Scientist: The target is a co-chaperone DjlA N-terminal domain-containing protein from Cytophagia: MDIEKREIYRSIAELAYVIAIADKGLSAEERFAFTKIAEEELDFESWAAQSRFELLDEVIQPSIEKAYKDALHDLKKHKDHFTPEMKETAIRVMHKVAKACSGFSPKEATIIDRFKKDLETL

The starting minibinder has 74 residues: GISPEFYEKFSSLADELAEIVANASDADEATELIYKADDILEELIATDPELTEGDISELRRVFVEKLKEVYRAF

A model of the two together, with the target as the first chain:
């Protein structure tokens, strides 16, 4: 069991949350989409990722900026274990969530581009 | 399904953890405590290999509902 990988996947779930709330409130379609995406992309740690997403969605409800910064902070904390494959997984998850509800919006694209840039300086 | 004994154990621990969250100084501390509580409950769930994904989802809902009430104060 890889504790570091679990924490990275929780941070990926938080980035998914950021994308899910970027243009509109979190919809039932987006929640269902995330569950499917987590099973596909985060299979071995999908429980940790799903729990984080639900807590953000239903309890904490942080702002987009706070959620984004917290996710980046946690990824930086675990950067030695954040492999190129995991970075690609994070980007793929964000794209899949962005496309699941209403297609890929400019605001979601901007957040993903910001993330790609921030990955260069972890 | 969830055995009555396990459900009581989970629910009791979730109540204790929710009370700890309720006593947080501010929203940032409450959030940190929520994440720690989530780890603790996930470990408890791992002790019972007979729980199904549906059982685990039901237990997670129990915890989330307790936290919604507590976090409202922040």
């Amino acid at each position: 069991m890889d504790i570091e990988k679990r924490e990275i996947y929780r941070s990926i779930a938080e980035l998914a949350y950021v994308i899910a709330i970027a243009d509109k409130g979190l919809s039932a379609e987006e929640r269902f989409a995330f569950t499917k995406i987590a099973e596909e992309e985060l299979d071995f740690e999908s429980w940790a990722a799903q729990s984080r997403f639900e807590l953000l969605d239903e309890v904490i409800q942080p702002s987009i900026e706070k959620a984004y910064k917290d996710a980046l902070h946690d990824l930086k904390k675990h950067k030695d274990h954040f492999t190129p494959e995991m970075k690609e997984t994070a980007i793929r998850v964000m794209h899949k969530v962005a496309k699941a509800c209403s297609g890929f919006s400019p605001k979601e694209a901007t957040i993903i581009d910001r993330f790609k840039k921030d990955l260069e300086t972890l | 399904g969830i055995s009555p004994e396990f459900y009581e154990k989970f629910s009791s621990l979730a109540d204790e953890l929710a009370e700890i969250v309720a006593n947080a100084s501010d929203a940032d501390e409450a959030t940190e405590l929520i994440y720690k509580a989530d780890d603790i409950l996930e470990e408890l769930i791992a002790t019972d290999p007979e729980l199904t994904e549906g059982d685990i989802s039901e237990l997670r809902r129990v915890f989330v509902e307790k936290l919604k009430e507590v976090y409202r104060a922040f």

Where do they meet?

Colleague: The binder's second and third helices cover the target's hydrophobic Trp47, Leu55, Val59 and Ile60, flanked by charged residues including Arg10, Glu54 and Glu58. All structures and binding changes here are computed, not measured.

Scientist: What does the substitution Leu67 to Pro do in the binder?

Colleague: The design is predicted to bind worse. Leucine rests against target Val59, which proline hardly reaches, and proline probably strains the third helix. The start remains the baseline.

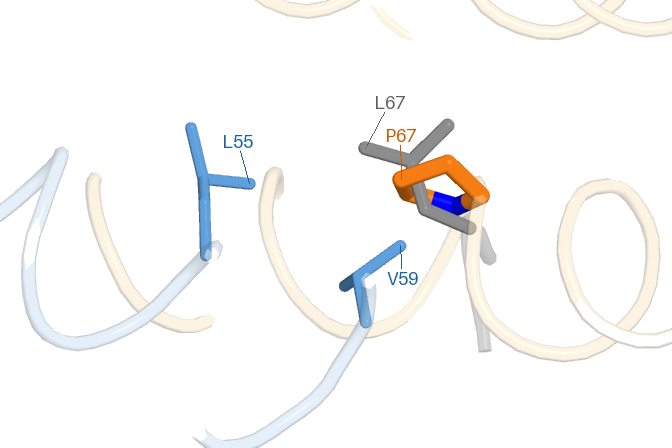
Leu67 to Pro near target Leu55 and Val59, with the old side chain gray, the new orange and target residues blue. In every panel, a dashed line is a polar contact in that particular model; the discussion ignores those that don't recur across predictions.

Scientist: And Tyr35 to Ala with Arg61 to Thr?

Colleague: Predicted binding is far worse. In the second helix, alanine loses tyrosine's packing against target Arg52 and Ile60, contacting Arg10 instead. In the third, threonine trades a salt bridge with target Glu58 for a hydrogen bond to Glu54. Either loss could matter.

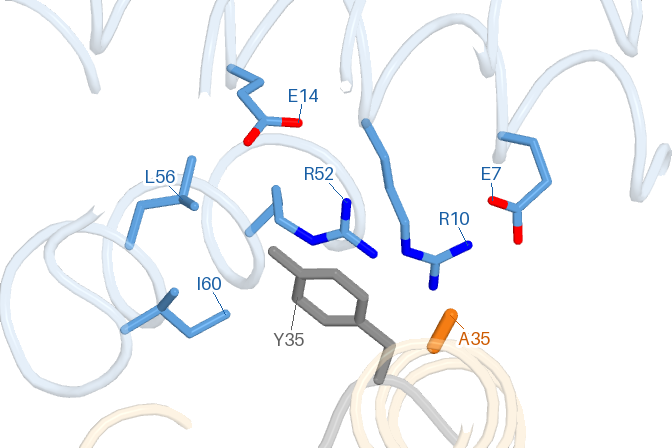
Tyr35 to Ala, with target Arg10, Arg52 and Ile60.

Scientist: What about Thr31 to Val?

Colleague: It is predicted to bind better and becomes the baseline. Both side chains meet target Ile60 from the second helix. Valine replaces a hydroxyl with a methyl, which plausibly suits that nonpolar neighbor.

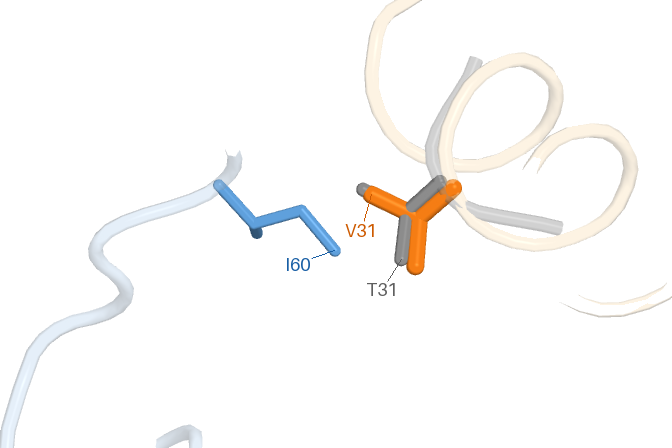
Thr31 to Val beside target Ile60.

Scientist: How does Tyr35 to Glu fare?

Colleague: This design is predicted to bind far worse. Glutamate forms a salt bridge with target Arg52 and contacts Arg10, but loses the ring's packing and approaches the target's negative Glu7. As with alanine, polar contacts seem a poor replacement for aromatic bulk.

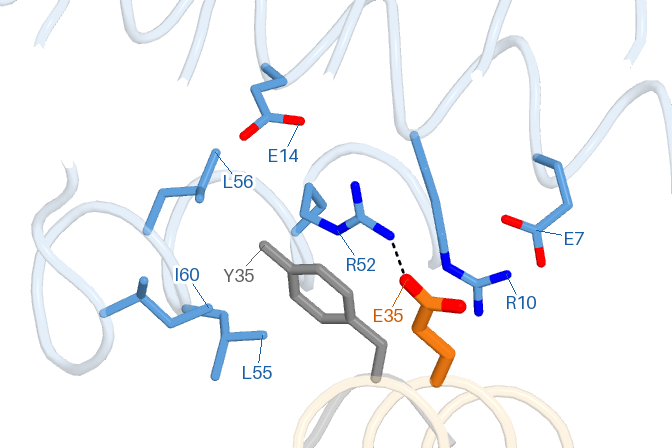
Tyr35 to Glu among target Glu7, Arg10, Arg52 and Ile60.

Scientist: And Lys9 to Ala with Val31 to Thr?

Colleague: Predicted binding is about the same, so the baseline stays. Position 9, in the first helix, has no stable target contact either way. Threonine still meets target Ile60, while salt bridges to Arg10 and Glu54 drop out elsewhere. The contacts don't explain why giving up valine costs so little here.

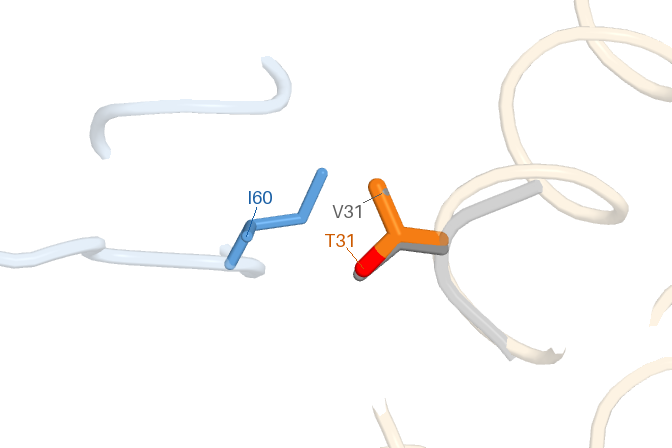
Val31 to Thr beside target Ile60.

Scientist: What happens with Ile34 to Trp and Tyr71 to Trp?

Colleague: The pair is predicted to bind far worse. In the baseline, Ile34 contacts target Leu55 and Ile60, while Tyr71 covers target Val59 and Ile60. Tryptophans may crowd this patch, but the new arrangement is too uncertain to tell.

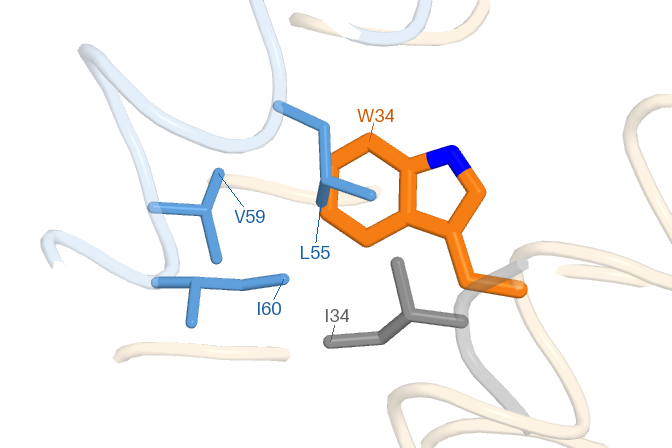
Ile34 to Trp, with target Leu55, Val59 and Ile60.

Scientist: And Lys68 to Tyr with Tyr71 to Leu?

Colleague: Binding is predicted to be far worse, with no reliable placement of the binder. The third helix gives up the lysine that pairs with target Glu58 and the ring over Val59 and Ile60. Their effects can't be separated.

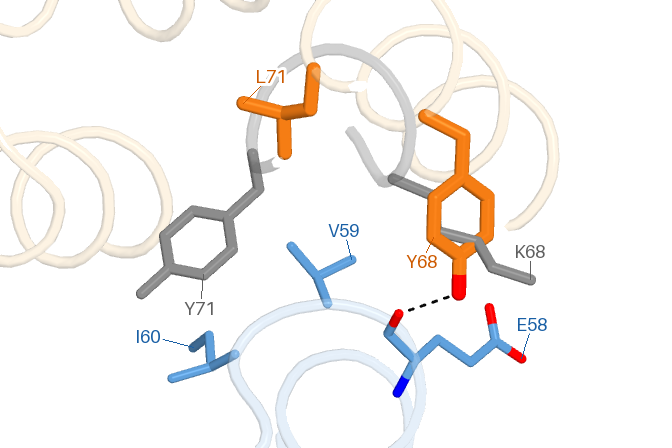
Lys68 to Tyr and Tyr71 to Leu near target Glu58, Val59 and Ile60.

Scientist: What about Val31 to Thr with Val64 to Ala?

Colleague: That is predicted to bind worse. Val64, in the third helix, lies against target Glu58, whereas alanine only grazes Glu58 and Val59. Threonine keeps its contact with target Ile60. Lost packing at 64 is a plausible cause, though threonine may contribute.

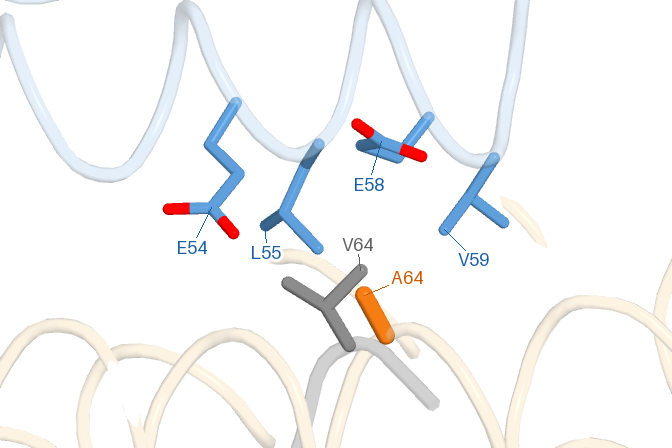
Val64 to Ala, with target Glu58 and Val59.

Scientist: How about Ala27 to Leu with Ile45 to Val?

Colleague: Predicted binding is better, and both second-helix substitutions join the baseline. Neither residue at 27 makes a lasting target contact. Val45, unlike isoleucine, settles against target Trp47, as do binder Phe10 and Leu41, while binder Asp38 gains a hydrogen bond to it. The smaller side chain may let the ring nestle in, although neither substitution appears alone.

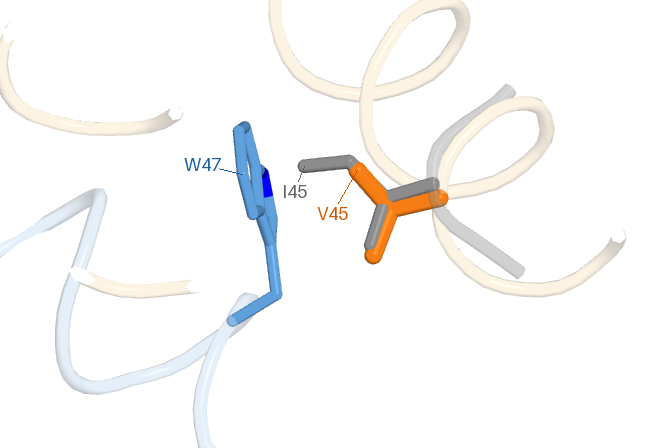
Ile45 to Val beside target Trp47.

Scientist: What does Arg60 to Pro do?

Colleague: It makes predicted binding far worse. Arginine runs along target Trp47, Gln50, Ser51 and Glu54, forming a salt bridge with the last. Proline reaches only Trp47 and Ser51 and, lacking a backbone amide hydrogen, probably disturbs the third helix.

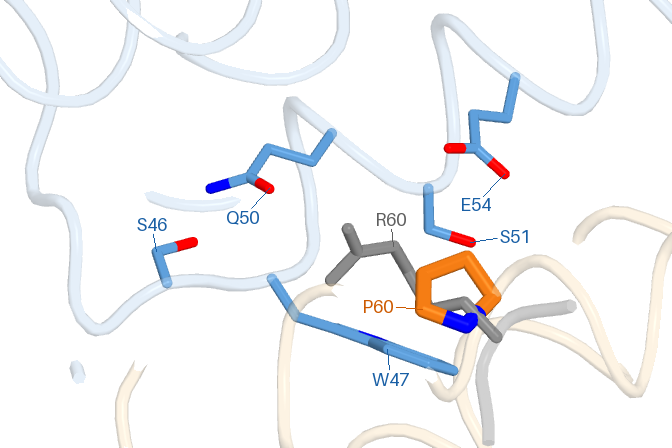
Arg60 to Pro, with target Trp47, Gln50, Ser51 and Glu54.

Scientist: And Glu42 to Lys with Tyr71 to Gln?

Colleague: Together they are predicted to bind far worse. Reversing the charge at 42, in the second helix, removes salt bridges to target Arg6 and Arg10, though lysine gains one with target Glu45. Glutamine hydrogen-bonds to the backbone of target Val59 but loses Ile60. Both repulsion from Arg6 and reduced packing could contribute.

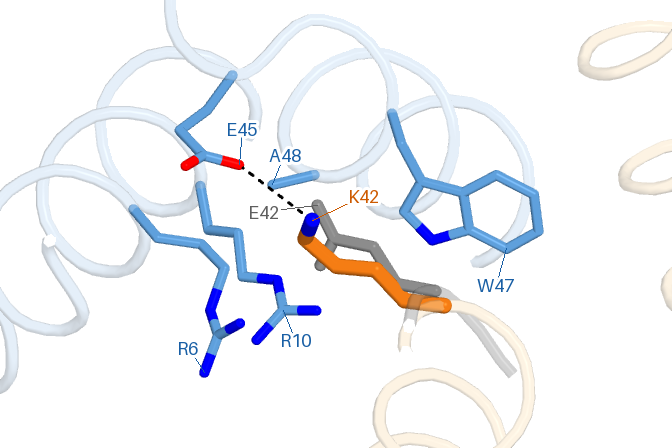
Glu42 to Lys among target Arg6, Arg10, Glu45 and Trp47.

Scientist: What about Glu53 to Val with Arg60 to Leu?

Colleague: The prediction is worse binding. Valine removes a negative charge near target Glu39 and contacts Phe44 and Trp47. Leucine, however, loses target Gln50 and the Glu54 salt bridge. Proline loses these too, suggesting that arginine's reach and charge matter.

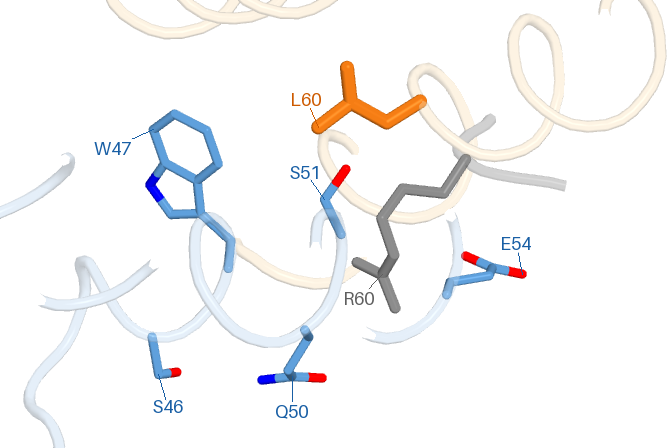
Arg60 to Leu, with target Trp47, Gln50, Ser51 and Glu54.

Scientist: And Asp39 to Arg with Glu65 to Leu?

Colleague: This design is predicted to bind better and becomes the baseline. Aspartate pairs with target Arg10 but sits near Glu7; arginine pairs with Glu7 instead, despite nearby target Arg10 and Arg52. Leucine has no persistent contact but removes a negative charge beside target Glu58. Binder Glu43 and Arg61 gain salt bridges to target Arg6 and Glu54, respectively. Better charge matching from either substitution may explain the gain.

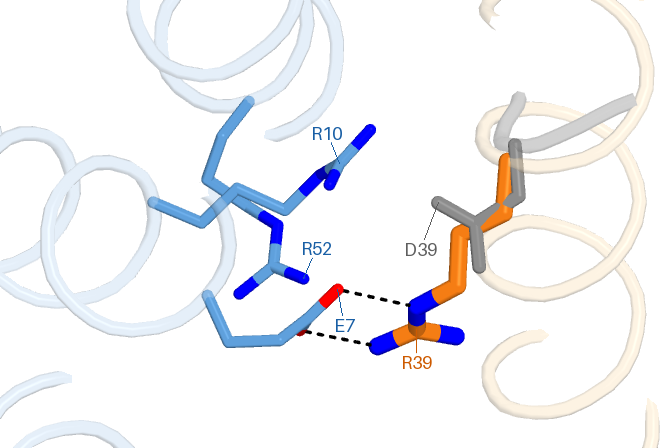
Asp39 to Arg among target Glu7, Arg10 and Arg52.

Scientist: How does Phe63 to Met with Leu67 to Val fare?

Colleague: Predicted binding is essentially unchanged, and the baseline holds. Methionine preserves phenylalanine's contact with target Leu55, while valine only brushes Leu55 and Val59. Neighboring binder Lys68 now leans on target Glu58 and Val59, perhaps compensating.

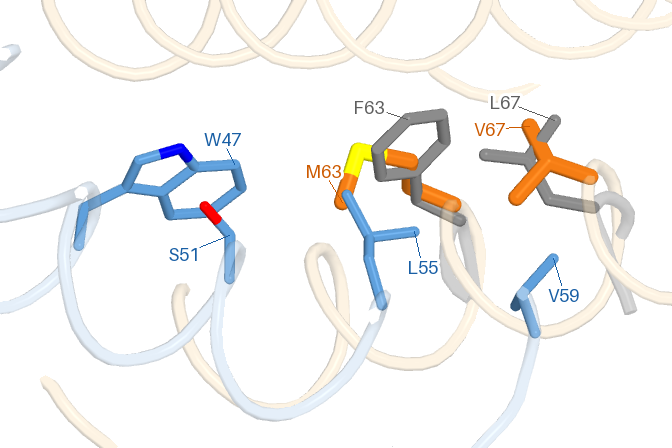
Phe63 to Met and Leu67 to Val near target Leu55 and Val59.

Scientist: What about Glu53 to Pro with Ile56 to Gln?

Colleague: It is predicted to bind about as well, so neither is kept. Position 53 moves from grazing target Phe44 to resting against Glu45, and glutamine retains isoleucine's contact with target Trp47. Proline may be tolerated because it sits near the third helix's start.

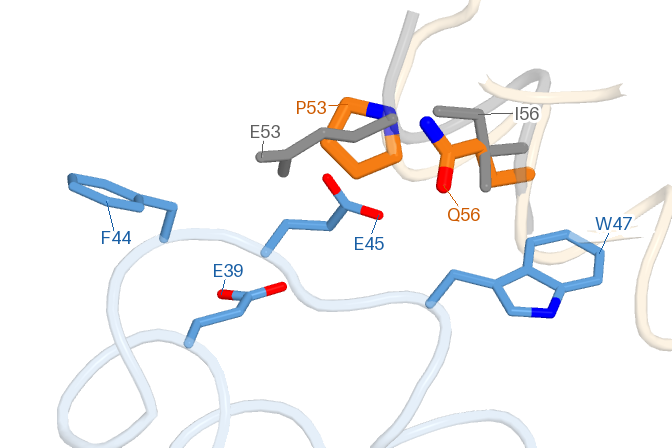
Glu53 to Pro and Ile56 to Gln, with target Phe44, Glu45 and Trp47.

Scientist: And Ile34 to Tyr with Arg60 to Ile?

Colleague: Far worse binding is predicted, and the binder shifts. Tyrosine keeps target Leu55 and Ile60 and adds a hydrogen bond to Arg52, but the new isoleucine retains only target Trp47. Extra bulk at 34, the missing arginine, or both may be responsible.

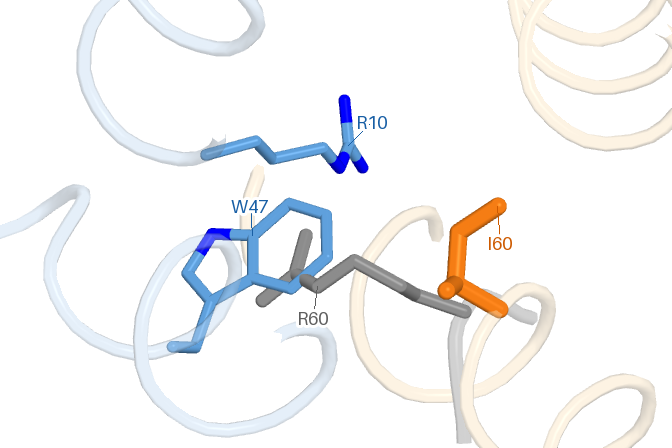
Arg60 to Ile near target Arg10 and Trp47, with the old binder superimposed on the new pose.

Scientist: Which design comes out best overall?

Colleague: The one carrying Ala27 to Leu, Thr31 to Val, Asp39 to Arg, Ile45 to Val and Glu65 to Leu. It is predicted to bind far better than the start, with a confidently modelled interface. Its sequence is: GISPEFYEKFSSLADELAEIVANASDLDEAVELIYKADRILEELVATDPELTEGDISELRRVFVLKLKEVYRAF

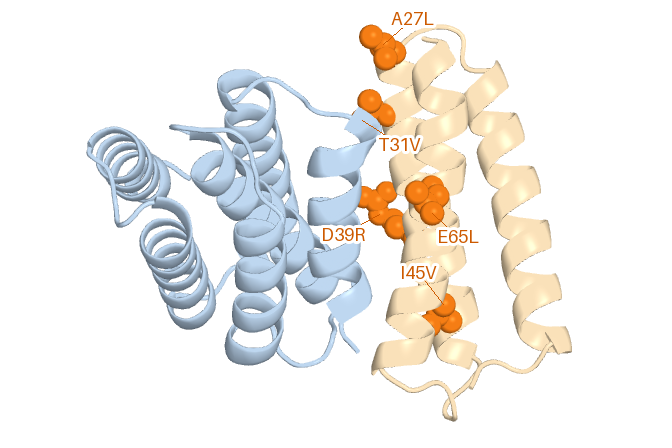
The final complex, with the target pale blue, the binder pale orange and side chains that differ from the start as orange spheres.

Scientist: So what does this target want from a binder?

Colleague: The predictions favor hydrophobic cover for target Leu55, Val59 and Ile60: aliphatic side chains at binder 31, 34 and 67, and tyrosines at 35 and 71. Around target Trp47, they favor a cradle of binder Phe10, Leu41 and a compact Val45, with Asp38 supplying hydrogen bonds.

They also favor matched charges: binder Glu42 facing target Arg6 and Arg10, binder Arg39 facing target Glu7, and binder Arg60 and Arg61 facing the acidic patch of target Glu54 and Glu58, with valine at 64 and a neutral residue at 65.

They disfavor proline within the third helix, losing the ring at 35, and replacing Arg60. Aromatic bulk at 34 and positive charge at 42 also look unfavorable, though these, like several of the preferences, rest on paired substitutions.